Researcher: The target is ATP phosphoribosyltransferase from Agaricomycetes, possibly a single domain of it, and the design is a 74-residue minibinder.

Target sequence: MSLSRFKLVFFSPHNSTRSILDHLFKKFPQELGKIGQYEQCAFITRGTGQFKPVLGANPTIGSVGELEHVEEDRVELVIDDKGNNEEVKNAIQELKNVHPYEEVAYDVYRLENF

Starting binder: GFVFDENASDEELLAQAERTVPELERLYRAAKAAGDPAYELLFEAFPFLRKIVRVPDPAKQRYMLEIHGEMYGQ

What is the site like?

Modeller: It combines helical surface, including target Ser16, His23, Asn97 and Val98, with loops around Asn58 to Gly62 and His99 to Glu102. The binder meets it mainly through its second and third helices. Every structure and outcome here is predicted, and none is measured. Each variant is compared with the parent sequence, meaning the best design up to that point.

Researcher: What does F43Y do, in the binder's second helix?

Modeller: It ranks about level with the parent sequence and is not kept. Binder Phe43 rests against target Pro13, Ile61 and Tyr101, while the more polar tyrosine retains only Tyr101. Gains elsewhere, such as binder Glu44 reaching target Pro13, may offset that loss.

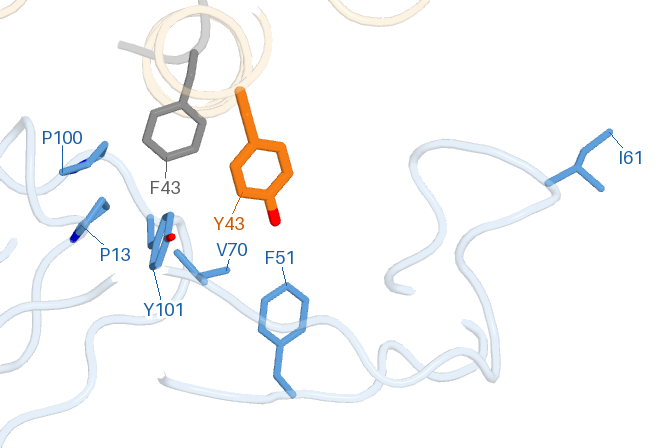
F43Y, with the old side chain gray, the new one orange, and target residues including Pro13, Ile61 and Tyr101 blue. In every panel, a dashed line is a polar contact in that particular model; the text counts only contacts that most of the models share.

Researcher: And Y63N, in the third helix?

Modeller: That variant ranks worse. Binder Tyr63 hydrogen-bonds to target Lys27 and Glu94 and lies against Glu94. Asparagine is probably too short to do the same, though the variant has no reliable placement to inspect.

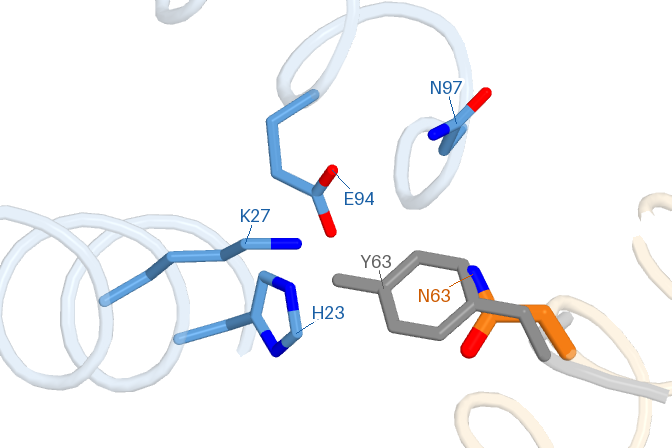
Y63N beside target His23, Lys27, Glu94 and Asn97.

Researcher: How does R50E fare in the second helix?

Modeller: It scores below the parent sequence. Binder Arg50 hydrogen-bonds to target Thr60 and the backbone of Asn58. The variant's position is uncertain, but glutamate is shorter and cannot donate a hydrogen bond to a backbone carbonyl, which may account for the drop.

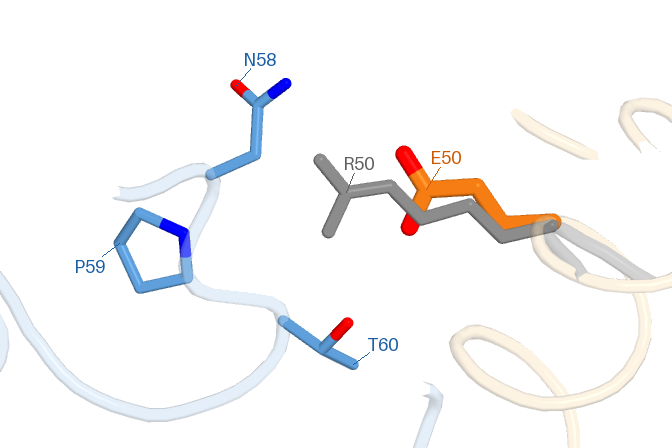
R50E laid onto the earlier design's pose, with target Asn58, Pro59 and Thr60.

Researcher: What about M64R, in the third helix?

Modeller: It ranks worse. Binder Met64 only grazes target Asn97, and the arginine variant has no dependable docking arrangement. So slight a contact does little to explain the result.

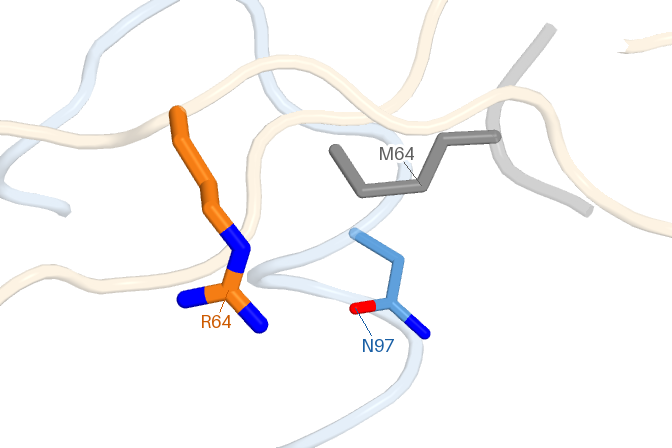
M64R superimposed on the earlier design's pose, near target Asn97.

Researcher: And E70Y, further along that helix?

Modeller: This scores below the parent sequence too. Binder Glu70 just brushes target His23 and Lys26, and with tyrosine the binder cannot be placed with confidence. Losing a negative charge near that lysine could matter, but the contacts leave the cause open.

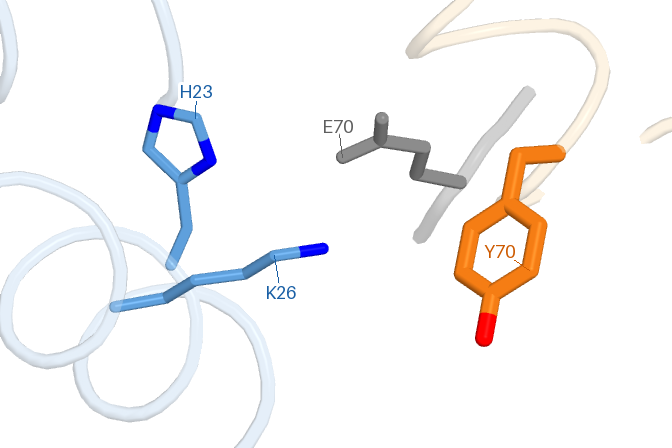
E70Y laid onto the earlier design's pose, with target His23 and Lys26.

Researcher: What happens with P47M, in the second helix?

Modeller: It ranks far better and becomes the parent sequence. Binder Pro47 sits against target Thr60 and Pro100, whereas methionine touches only Thr60. Elsewhere, binder Glu44 gains packing with target Pro13 and a hydrogen bond to Ser16, and binder Met64 settles against target Asn97. Binder Phe43 and Met71 lose target Pro13 and Val98, respectively. Proline lacks the backbone NH that helical hydrogen bonding uses, so replacing it plausibly lets the helix seat its other side chains better.

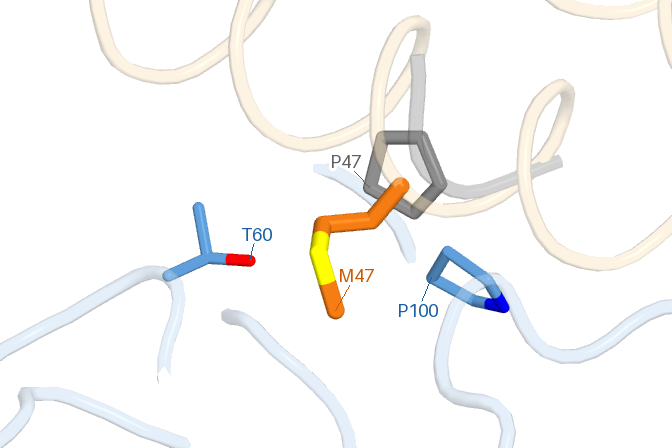
P47M with target Thr60 and Pro100.

Researcher: With Met47 in place, what does I67Q do in the third helix?

Modeller: The variant ranks worse. Binder Ile67 nestles against target His23, Asn97 and Val98, and glutamine keeps only Val98. Binder Tyr63 and Tyr72 gain hydrogen bonds to target His23 and Ser16, respectively, but these apparently cannot make up for the lost nonpolar packing.

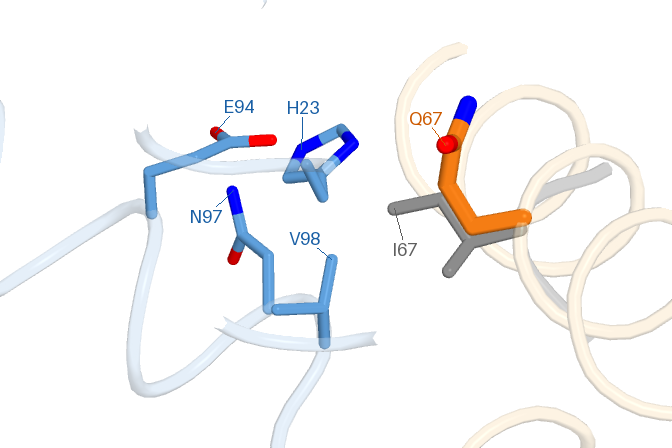
I67Q among target His23, Glu94, Asn97 and Val98.

Researcher: Back in the second helix, how about F43L?

Modeller: The ranking is essentially unchanged, so phenylalanine stays. In this parent sequence, binder Phe43 contacts target Thr60, Ile61 and Tyr101. Leucine holds Thr60 and Ile61, while binder Met47 picks up Tyr101. Together with the tyrosine variant, this suggests that several bulky, largely nonpolar side chains can serve here.

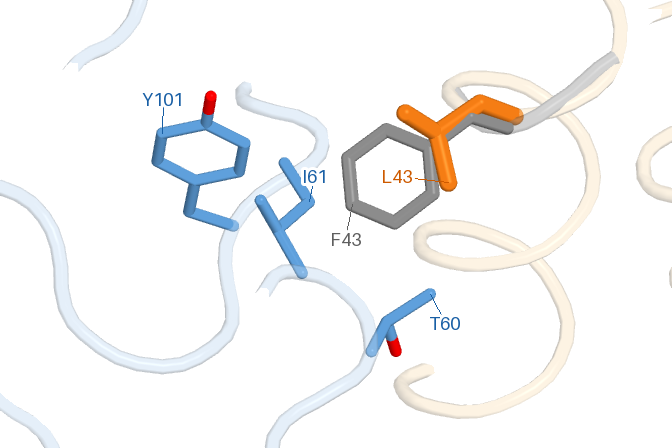
F43L with target Thr60, Ile61 and Tyr101.

Researcher: What comes of K51F, in the same helix?

Modeller: It scores far below the parent sequence. Binder Lys51 hydrogen-bonds to the backbone of target Lys96, His99 and Tyr101, and lies along Tyr101 and Glu102. An ammonium group on a flexible stalk suits a cluster of backbone carbonyls. Phenylalanine offers them no donor, which probably explains why no convincing complex emerges.

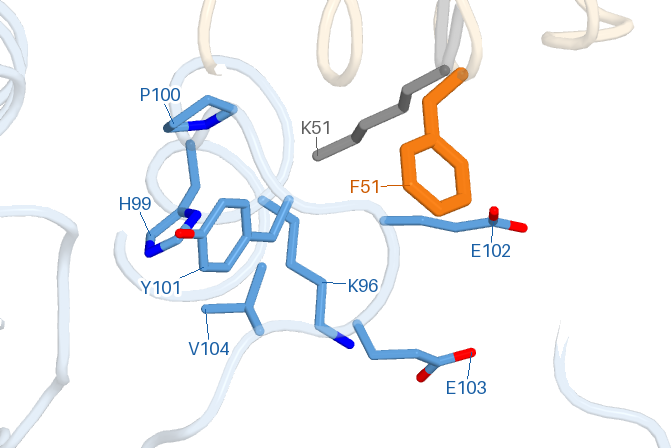
K51F laid onto the earlier design's pose, with target residues including Lys96, His99, Tyr101 and Glu102.

Researcher: How does M64R fare on the parent sequence carrying Met47?

Modeller: Here it ranks far worse. Binder Met64 now rests against target Asn97, and arginine again leaves the binder's placement unresolved. A longer, charged side chain may fit poorly where methionine lies close to the target helix.

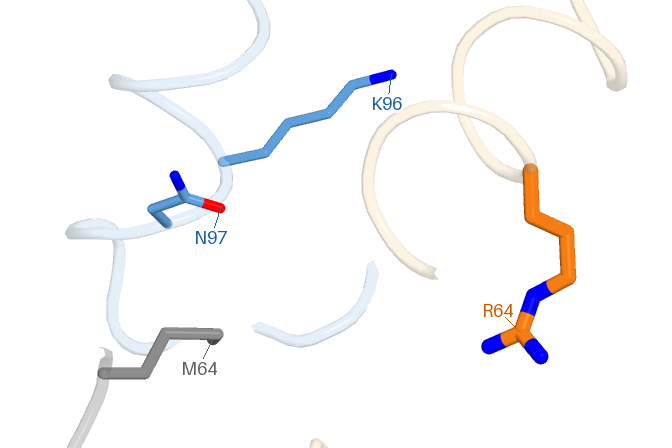
M64R superimposed on the earlier design's pose, beside target Lys96 and Asn97.

Researcher: And M64H at that position?

Modeller: Histidine also scores far below the parent sequence. It keeps the packing with target Asn97 and even adds a hydrogen bond to it, so the contacts do not explain the drop. Taken with arginine, it suggests a preference for methionine's flexible, nonpolar chain.

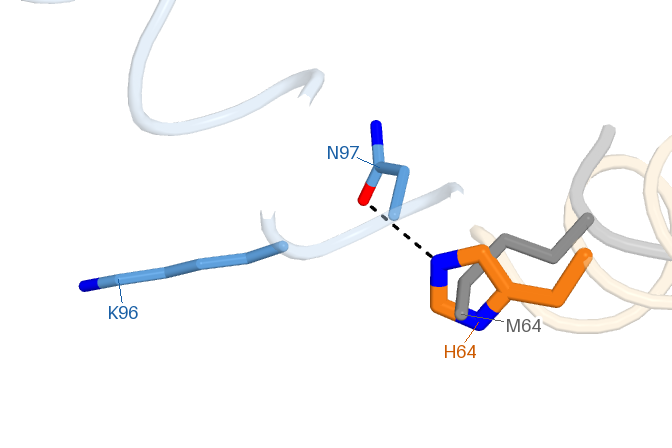
M64H with target Lys96 and Asn97.

Researcher: What about L41A and K51R together, both in the second helix?

Modeller: The pair ranks far worse. In the parent sequence, binder Leu41 only skims target Asn15, while binder Lys51 bonds to the target backbone at Lys96, His99 and Tyr101. The variant yields no trustworthy pose. Arginine keeps the charge, but its broad, flat tip may not fit where lysine's does. Alanine could also disturb the binder's own packing, so neither replacement can be blamed alone.

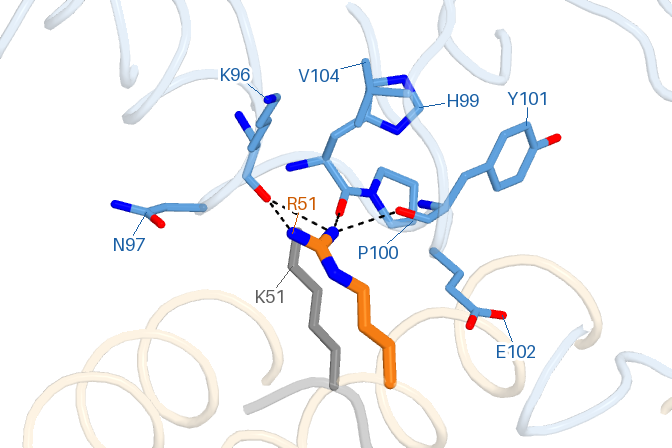
K51R with target residues including Lys96, His99, Tyr101 and Glu102.

Researcher: How does E40T do, earlier in that helix?

Modeller: It scores above the parent sequence and is carried forward. Binder Glu40 hydrogen-bonds to target Asn15, and so does threonine, with a shorter, uncharged side chain. Binder Phe48 gains contact with target His99, and binder Arg54 forms a salt bridge with target Glu102. The benefit may therefore be indirect, through a small adjustment along the helix.

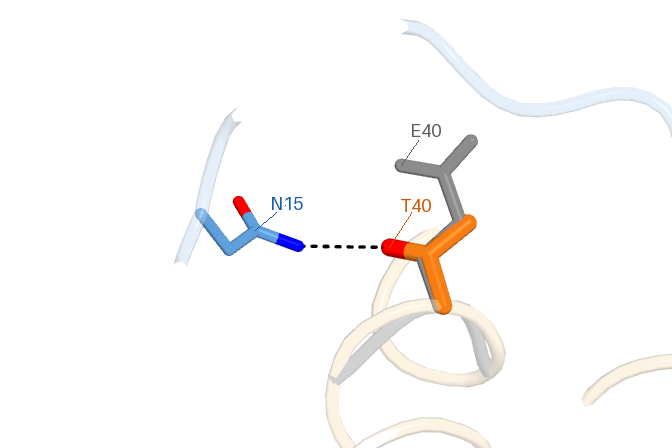
E40T near target Asn15, with the old binder laid onto the new pose.

Researcher: With Thr40 and Met47 in place, what does Y63D do?

Modeller: It ranks far worse. Binder Tyr63 here hydrogen-bonds to target His23, Lys27 and Glu94 and leans on Glu94. Aspartate makes no lasting contact, although binder Lys60 gains a hydrogen bond to target Asn97. As with asparagine, the likely problem is lost reach and ring surface, and repulsion from target Glu94 may add to it.

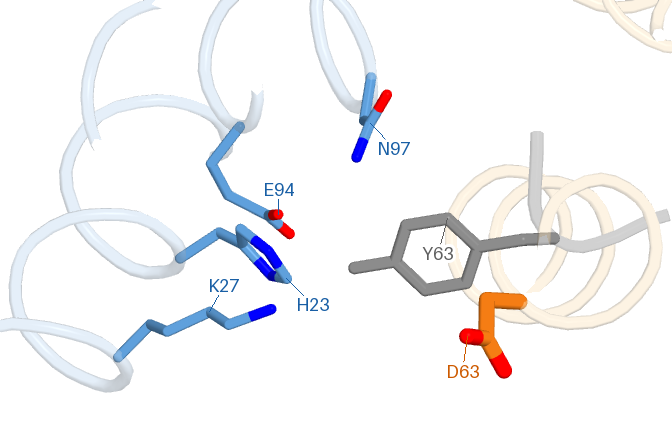
Y63D beside target His23, Lys27, Glu94 and Asn97.

Researcher: And H68F, also in the third helix?

Modeller: It scores about even with the parent sequence and is not adopted. Neither histidine nor phenylalanine at binder position 68 touches the target consistently, which fits the lack of change.

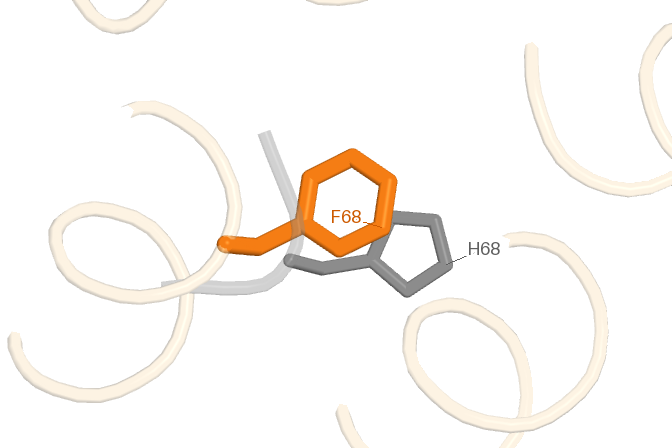
H68F, with no target residue close enough to be drawn.

Researcher: What happens when K60L and M71R come together in that helix?

Modeller: This variant scores far above the parent sequence, and both replacements are kept. Binder Lys60 hardly reaches target Gln93 and Asn97, whereas leucine packs against Asn97. Binder Met71 rests on target Ser19. Arginine there lies along Ser16 and Ser19 and hydrogen-bonds to Ser19 and the backbone of Val98, which suits a long side chain tipped with donors.

The binder also shifts. Its Phe46 and Met47 now meet target Pro59, and its Leu41 meets target Asn15. Binder Thr40 and Glu44 lose their contacts with Asn15, and binder Tyr63 loses its bond to target Lys27. Either replacement, or both, could drive the gain.

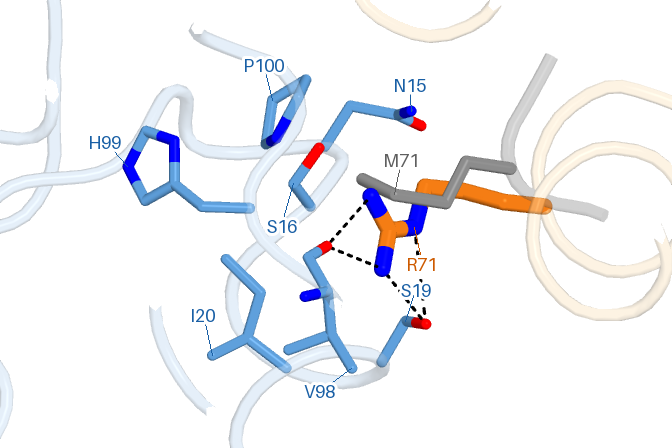
M71R with target residues including Ser16, Ser19 and Val98.

Researcher: On that parent sequence, what about Y72N, next to binder Arg71?

Modeller: It ranks far worse. Binder Tyr72 hydrogen-bonds to target Ser16, while asparagine has no stable partner on the target. Binder Phe46 and Met47 also come away from target Pro59, though binder Lys32 gains a salt bridge to target Glu68. Tyrosine's reach may help hold the whole interface in register.

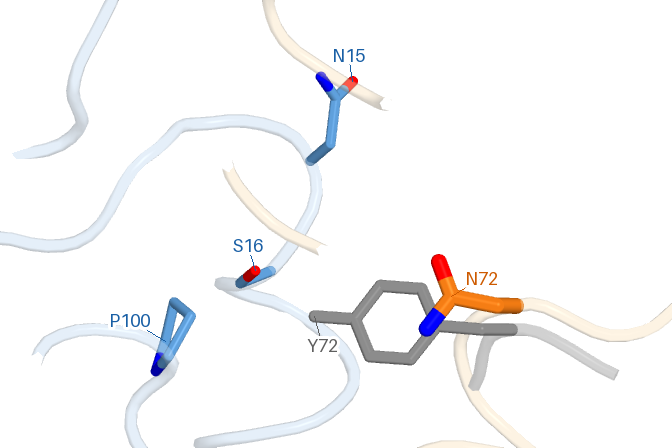
Y72N with target Asn15, Ser16 and Pro100.

Researcher: And E44Q, in the second helix?

Modeller: Glutamine scores far below the parent sequence. Binder Glu44 lies against target Pro13 and hydrogen-bonds to Ser16. In the variant the binder moves, and glutamine instead meets target Val70 and bonds to the backbone of Glu71. In the first helix, binder Arg29 bonds to the backbone of target Gly62, and binder Lys32 forms salt bridges with target Glu66 and Glu68. However, binder Leu41, Phe43 and Phe46 lose target Asn15, Ile61 and Pro59, respectively. Since the two side chains are similar in size, the carboxylate probably helps set the binder's position.

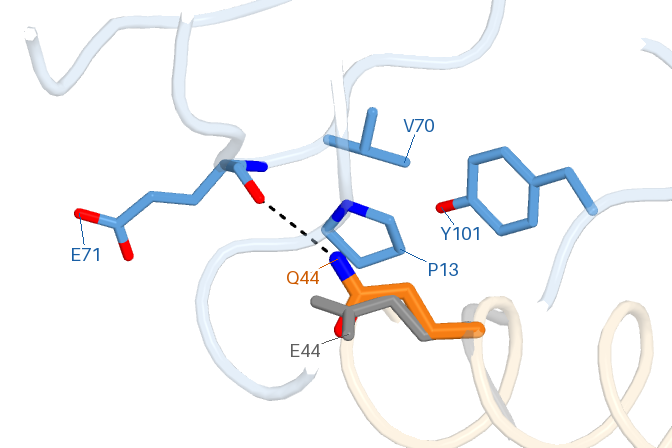
E44Q with target Pro13, Val70, Glu71 and Tyr101, the old binder laid onto the new pose.

Researcher: Which design is best overall?

Modeller: The one carrying E40T, P47M, K60L and M71R. It ranks far better than the starting binder, and its interface is predicted with confidence.

Final binder: GFVFDENASDEELLAQAERTVPELERLYRAAKAAGDPAYTLLFEAFMFLRKIVRVPDPALQRYMLEIHGERYGQ

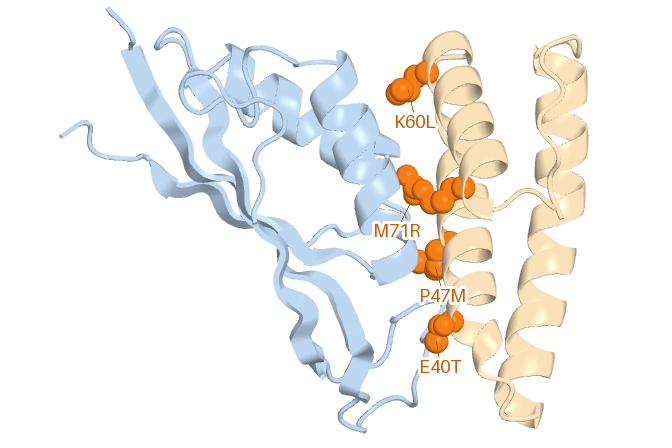
The whole final complex, with the target pale blue, the binder pale orange, and side chains that differ from the start as orange spheres.

Researcher: What does this target want from a binder?

Modeller: On the binder's second helix, the predictions favor long hydrogen-bond donors that reach the target backbone: Lys51 for target Lys96, His99 and Tyr101, and Arg50 for target Asn58. They also favor a carboxylate at binder position 44, facing target Ser16, methionine over proline at 47, and threonine over glutamate at 40. Binder Phe43, Phe46 and Met47 cover target Pro59, while binder Phe48 covers target Val98 to Pro100. Position 43 tolerates tyrosine or leucine in earlier parent sequences.

On the third helix, they favor tyrosines at 63 and 72, reaching target Glu94 and Ser16, and nonpolar side chains at 64 and 67, against target Asn97, His23 and Val98. Binder Leu60 and Arg71 are favored as a pair.

The predictions argue against swapping those tyrosines for short polar residues, making binder position 64 or 67 polar, reversing the charge at 50, or putting phenylalanine at 51 or tyrosine at 70. Even a replacement as mild as E44Q is disfavored, and extra hydrogen bonds or salt bridges do not by themselves mean better predicted binding.